Student: The target is PCNPT3_07540, a UPF0125 protein from Alteromonadales, or possibly one domain of it. Its site is mostly strands and loops, and the binder is a nanobody, numbered sequentially rather than by an antibody scheme.

Target: MSEMIDIEVVYGLPHKQVLLSVSVPEGSSIEQSLHLSGITQHFPQIIISEAKVGIFSRIEKLDYTLKAGDRIEIYRPLTADPKEMRKLRAAKMAQKNK

Starting nanobody: EVQLVESGGGLVQPGGSLTLSCAASGFTFIIDSMAWYRQAPGKKRELVAGITNRGGTRYADSVKGRFTISRDNAKNSVYLQMNSLRAEDTAVYYCAAGVFDSDTGEIYNYWGQGTLVTVSS

Folding the sequences together gives this model.
């Protein structure tokens, strides 16, 4: 008997934030919840096992156990323009406490 | 470049109140979520409260009923109202933000420098 919790998934596209709401069994991990959310059906380029993710701006491992109301943040783009990727890599290298 | 600047920390007596503020700058970005974390000496940094851009909130059990997070999207600011403060609330409080880059679609995480709250009689 699994209780269900409501969580959200957010993924960014140029000029657009994609937000999915999903109910998952209590005790579900980030990875399990991303699969259940259907995010890859909308964006097949997302490889869940390789995604960099977080909760409330803190990077978390894919095995993190969710609590009701958590929002999974997907940080890594998979289809960025190569020219833009050079700019992103420079910015990311300067960033601390990821 | 996004900057997060915390203010409002200080020394307060047990039972007292403080309001922490965090202002984000860098108008080329959209802020998705904002949160307050804290770190006491010898302890790991812990989530105190988080708020999404649509107003959903989450609180640590230790502060439930005493602290309230709110945000002002027009000012790109987040606030933490801390009431009924206790000695164990003494910590450096950090603002954190998930920032959405409109050019690339990536969400980046940023942290402020921290503001000290000391609860002592």
């Amino acid at each position: 008997m699994s209780e269900m919790i409501d969580i959200e998934v957010v993924y960014g596209l140029p000029h657009k934030q994609v937000l999915l709401s999903v109910s998952v069994p209590e005790g579900s991990s980030i990875e399990q919840s991303l699969h259940l959310s259907g995010i890859t059906q909308h964006f097949p380029q997302i490889i869940i096992s390789e995604a960099k993710v977080g909760i409330f701006s803190r990077i978390e491992k894919l095995d993190y156990t969710l609590k009701a109301g958590d929002r999974i943040e997907i940080y890594r783009p998979l289809t960025a323009d190569p020219k833009e990727m050079r700019k992103l890599r420079a910015a990311k290298m300067a960033q601390k406490n990821k | 470049e996004v900057q997060l600047v915390e203010s409002g920390g200080g020394l307060v007596q047990p039972g007292g109140s403080l309001t922490l503020s965090c202002a984000a700058s860098g108008f080329t970005f959209i802020i998705d979520s904002m949160a307050w974390y804290r770190q006491a000496p010898g302890k790991k940094r812990e989530l105190v409260a988080g708020i999404t851009n649509r107003g959903g909130t989450r609180y640590a059990d230790s502060v439930k009923g005493r602290f309230t997070i709110s945000r002002d999207n027009a000012k790109n600011s987040v606030y933490l109202q801390m009431n009924s403060l206790r000695a164990e609330d003494t910590a450096v409080y950090y603002c954190a933000a998930g920032v959405f880059d409109s050019d690339t679609g990536e969400i980046y995480n940023y942290w402020g420098q921290g503001t000290l709250v000391t609860v002592s009689s």

Tutor: Every structure here, and every gain, loss or tie, is computed rather than measured.

Student: Can the nanobody mutant with R58Q and Y110N out-bind the start?

Tutor: No, it is predicted to fall short. Binder R58, in CDR2, lies against target F56 and K67, hydrogen-bonds to Y64 and forms a salt bridge with D70. Binder Y110 only grazes the target. Losing the bridge may matter, but the mutant has no reliable structure to check.

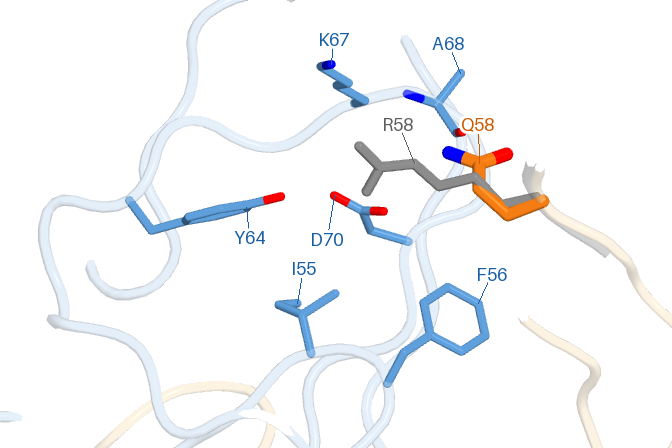
R58Q overlaid on the earlier pose near target F56, Y64 and D70, with the old side chain gray, the new orange and the target blue. Only one of the repeated predictions is pictured each time, with dashes for its possible hydrogen bonds; a bond that most other predictions lack is treated as absent in the text.

Student: With A35V, T52P, D101L and G105A, is binding increased, decreased or unchanged?

Tutor: Greatly decreased, by prediction. Of these, only T52 has substantial contacts, with target F56 and R71. Proline could distort CDR2, but four swaps and an uncertain pose leave the cause open.

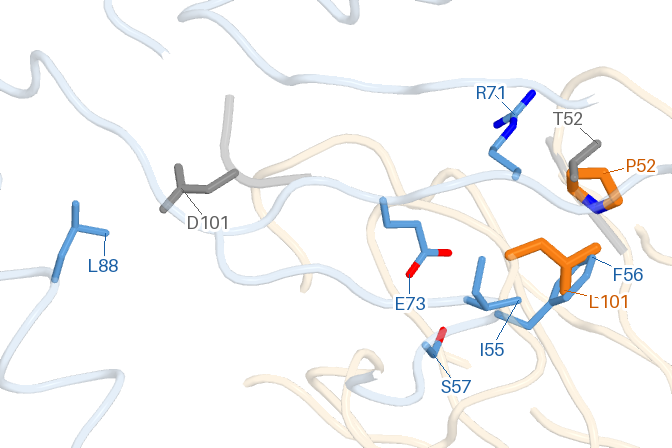
T52P and D101L on the earlier pose, with target F56, R71 and L88.

Student: Do D103L and N109R damage binding?

Tutor: They don't; predicted binding is stable. In a changed pose, CDR3's L103 meets target R76, while position 109 lets go of target S57. Gain and loss may cancel, and the start remains the working design.

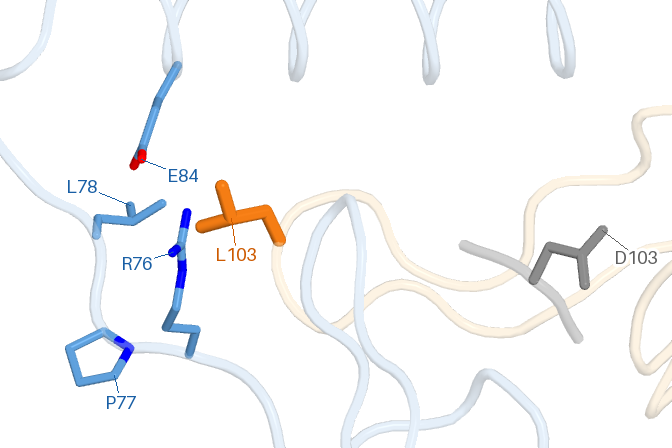
D103L near target R76 and P77, with the old binder laid onto the new pose.

Student: Do G105N and E106I make it bind better?

Tutor: No, it is expected to bind worse. Beforehand, G105 skims target G12, L13 and P14, and E106 rests on target P77. This stretch of CDR3 may need glycine's small size or flexibility, though the mutant's placement is uncertain.

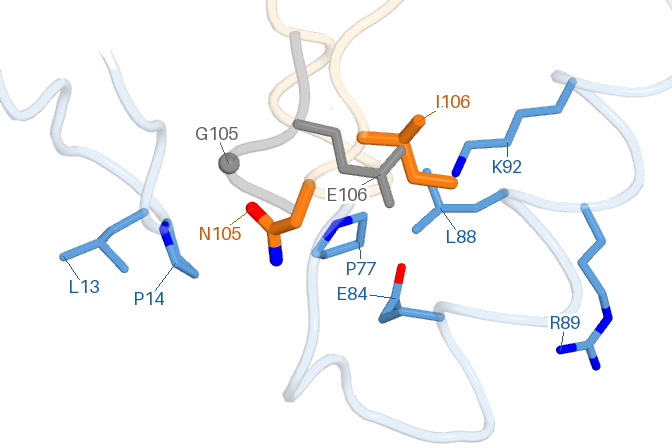
G105N and E106I on the earlier pose, near target L13, P14 and P77.

Student: Is combining D32N, N53Y, S102W and Y108R harmful or helpful?

Tutor: Very harmful, the prediction suggests, and no dependable pose emerges. The swaps remove the charge pairing D32 with target R71, endanger N53's hydrogen bonds to target Q17 and R71, and add bulk where S102's backbone bonds to target H15. Any could contribute.

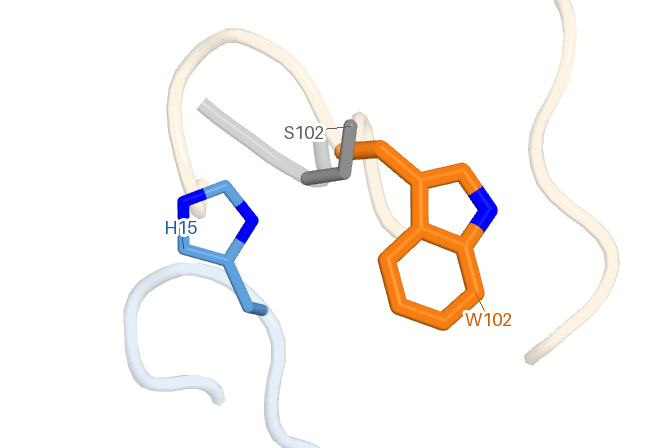
S102W on the earlier pose, beside target H15.

Student: F100Y with N109S: better binder, worse or equivalent?

Tutor: Better, as modelled, so both enter the working design. F100 simply leans on target G12 and Q17; tyrosine keeps the Q17 contact and adds a hydroxyl, bonding to the target backbone at L13, H15 and K16. S109 gains a bond to the backbone of target S57. Together these seem to outweigh losing binder D32's salt bridge and N53's bond to target Q17.

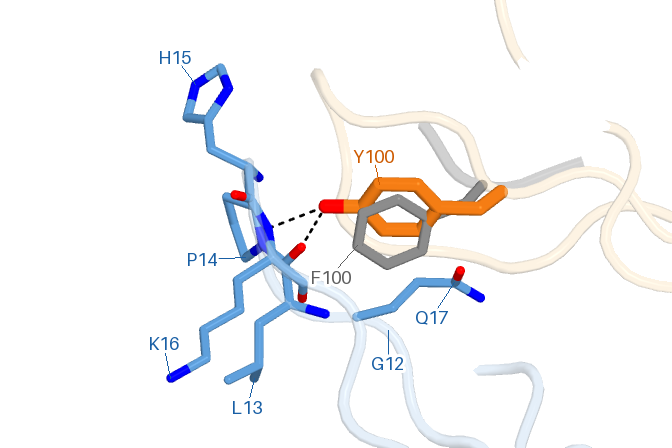
F100Y beside target G12 through Q17.

Student: Can a mutant with T52I and S109T out-bind that design?

Tutor: No, it falls far short in the prediction. The pose shifts, and position 52 trades target F56 for V10 while keeping R71. T109 gains target partners, including I59 and R58, so extra contacts need not mean a better fit.

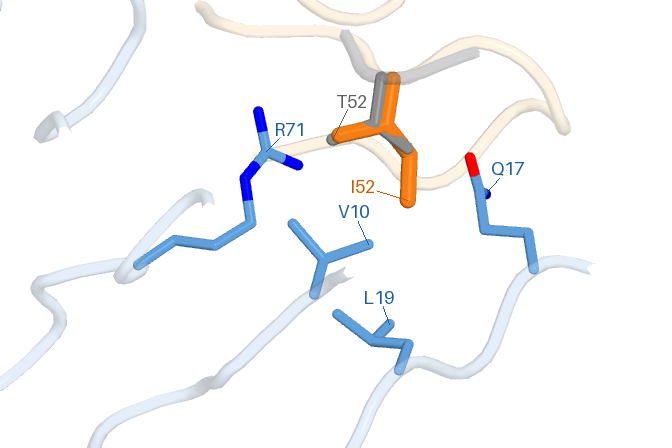
T52I near target V10 and R71, with the old binder laid onto the new pose.

Student: How would you classify the effect of G56T with G98S?

Tutor: Predicted binding is increased, and both are kept. G98 holds target S57 through its backbone alone; serine brings a hydroxyl and further hydrogen bonds to target S57 and E73. In CDR2, T56 reaches target G69, where glycine has no lasting contact.

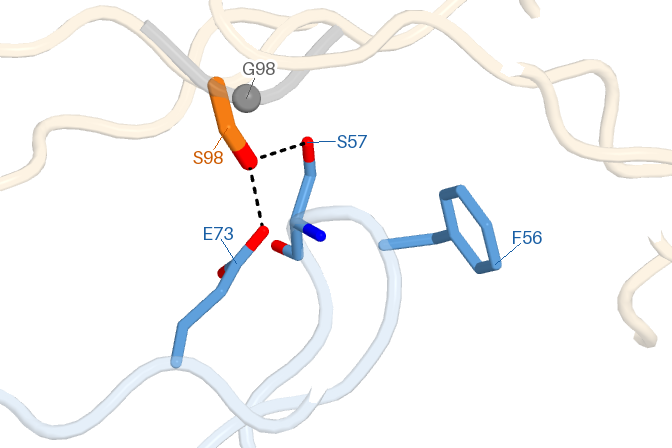
G98S with target F56, S57 and E73.

Student: Do G50Y and G105I damage binding?

Tutor: They do; computed binding suffers badly. G50 lightly brushes target F56, and G105 the target loop around P14. Large side chains probably don't fit, though there is no trustworthy pose to confirm it.

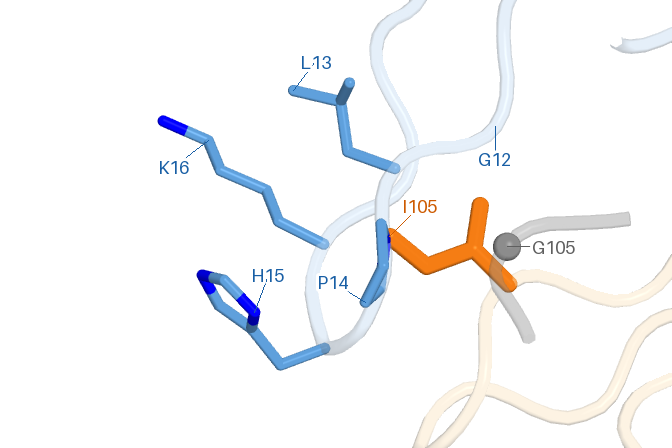
G105I on the earlier pose, beside target G12, L13 and P14.

Student: Does N53D with T57I improve binding?

Tutor: No, predicted binding stays about the same, so neither is kept. Position 53's hydrogen bond to target R71 becomes a salt bridge. Perhaps offsetting that, position 57 loses its faint touch on target G69, and binder R58 stops packing against target D70.

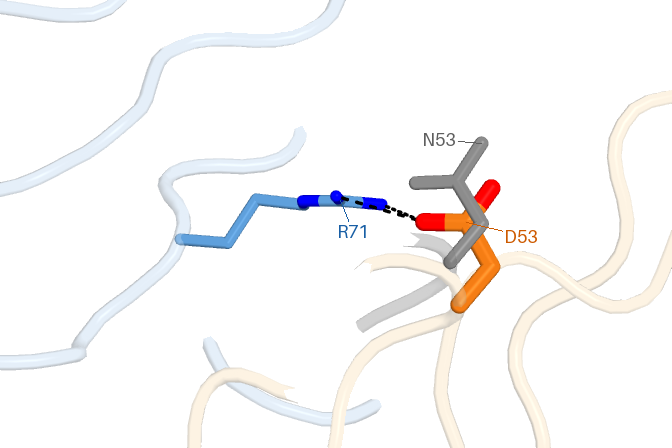
N53D beside target R71.

Student: Are G105M and I107Y harmful or helpful together?

Tutor: Strongly harmful, as modelled. M105 presses on target P14, and Y107 keeps target V10 and Y75 but loses E73. Despite some new contacts, binder Y100 gives up its bonds to target H15 and K16, suggesting that the added bulk displaces CDR3.

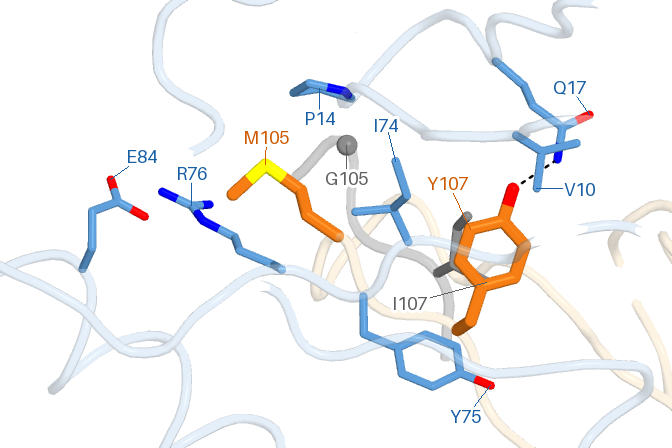
I107Y and G105M with target V10, P14 and Y75.

Student: Evaluate G50L with N53Y: better, worse or equivalent?

Tutor: A far worse binder, by prediction, with no settled pose. Leucine may crowd target F56, and tyrosine may spoil position 53's bond to target R71. Earlier bulky swaps at both positions also accompany losses, though none is tested alone.

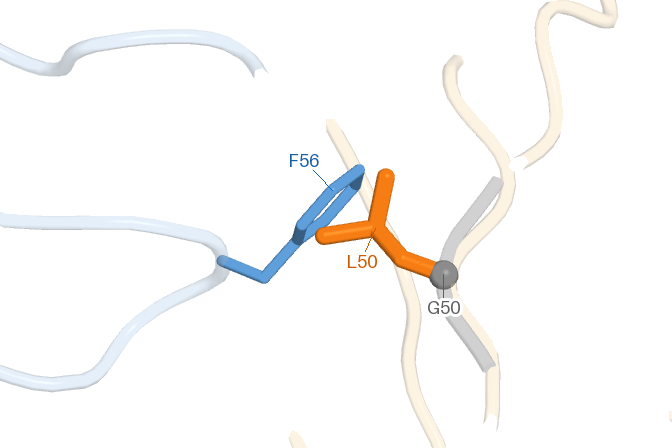
G50L on the earlier pose, beside target F56.

Student: Can I107F with S109N out-bind the working design?

Tutor: No, it is a predicted tie. F107 covers target V10, E73 and Y75, as isoleucine does. N109 gains a bond to target Y75 but loses Q95, while binder S98 and Y100 shed some hydrogen bonds. The working design stands.

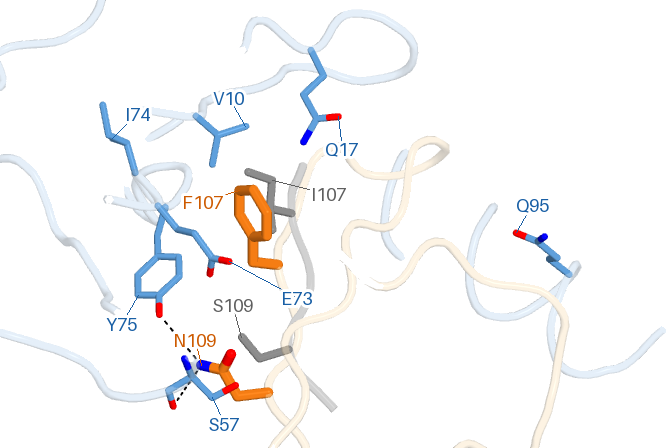
I107F and S109N among target V10, S57, E73 and Y75.

Student: With I30S, M34F, N53D and Y108L, is binding increased, decreased or unchanged?

Tutor: Increased in the prediction, and all four carry forward. D53 forms the salt bridge with target R71, and position 108 moves from target A91 to R89. In CDR1, position 30 still lacks a steady contact and 34 still just skims target F56. N53D also appears in a tie, so the bridge cannot simply take the credit.

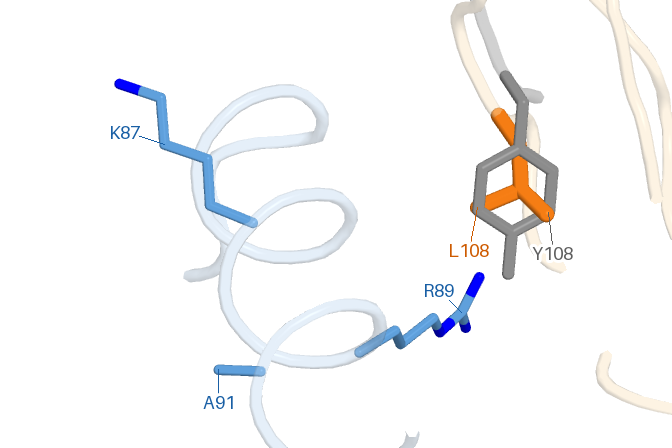
Y108L near target K87, R89 and A91.

Student: Do D32S and S98G damage binding?

Tutor: They do; modelled binding suffers severely. Position 32 loses its hydrogen bond to target Q17, position 98 retains only its backbone bond to target S57, and binder W111 leaves target S57 and R58. That fits a useful role for S98's hydroxyl without isolating it.

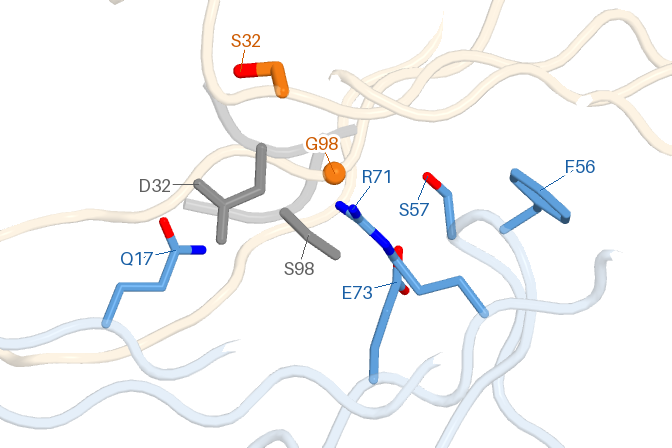
S98G and D32S with target Q17, S57 and E73.

Student: And R54W with T56D: better, worse or equivalent?

Tutor: Much worse, as computed, with no convincing pose. Tryptophan cannot keep R54's salt bridge to target E8, and aspartate puts a charge where T56 rests on target G69. Either could be costly.

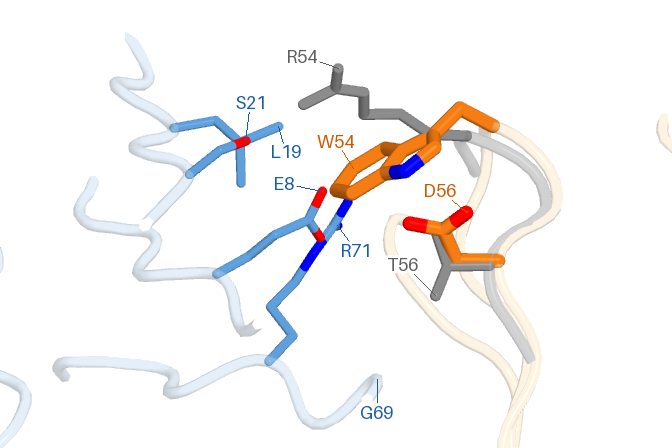
R54W and T56D on the earlier pose, near target E8, L19 and G69.

Student: Which design comes out best?

Tutor: The one carrying I30S, M34F, N53D, G56T, G98S, F100Y, Y108L and N109S. It is predicted to bind far better than the start, with a confidently modelled interface.

Final nanobody: EVQLVESGGGLVQPGGSLTLSCAASGFTFSIDSFAWYRQAPGKKRELVAGITDRGTTRYADSVKGRFTISRDNAKNSVYLQMNSLRAEDTAVYYCAASVYDSDTGEILSYWGQGTLVTVSS

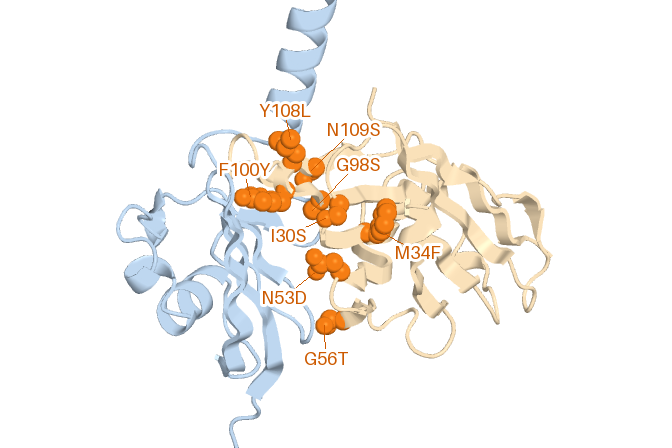
The final complex, with the target pale blue, the binder pale orange and the changed side chains as orange spheres.

Student: So what does this target want from a binder?

Tutor: The predictions favor hydroxyl groups in CDR3: Y100 for the target backbone around H15, and small serines at 98 and 109 for target S57. Position 107 suits a hydrophobic side chain, isoleucine or apparently phenylalanine, over target V10 and Y75. Binder Y37, L47 and T52 surround target F56, and D32 bonds to target Q17. Charges are matched, with binder D53, R54, R58 and D61 facing target R71, E8, D70 and K67 respectively.

They disfavor enlarging binder G50 or G105, placing tyrosine at 53, replacing T52, and removing the charges at 32, 54 or 58. Since the swaps come in groups, each single-position preference remains an inference.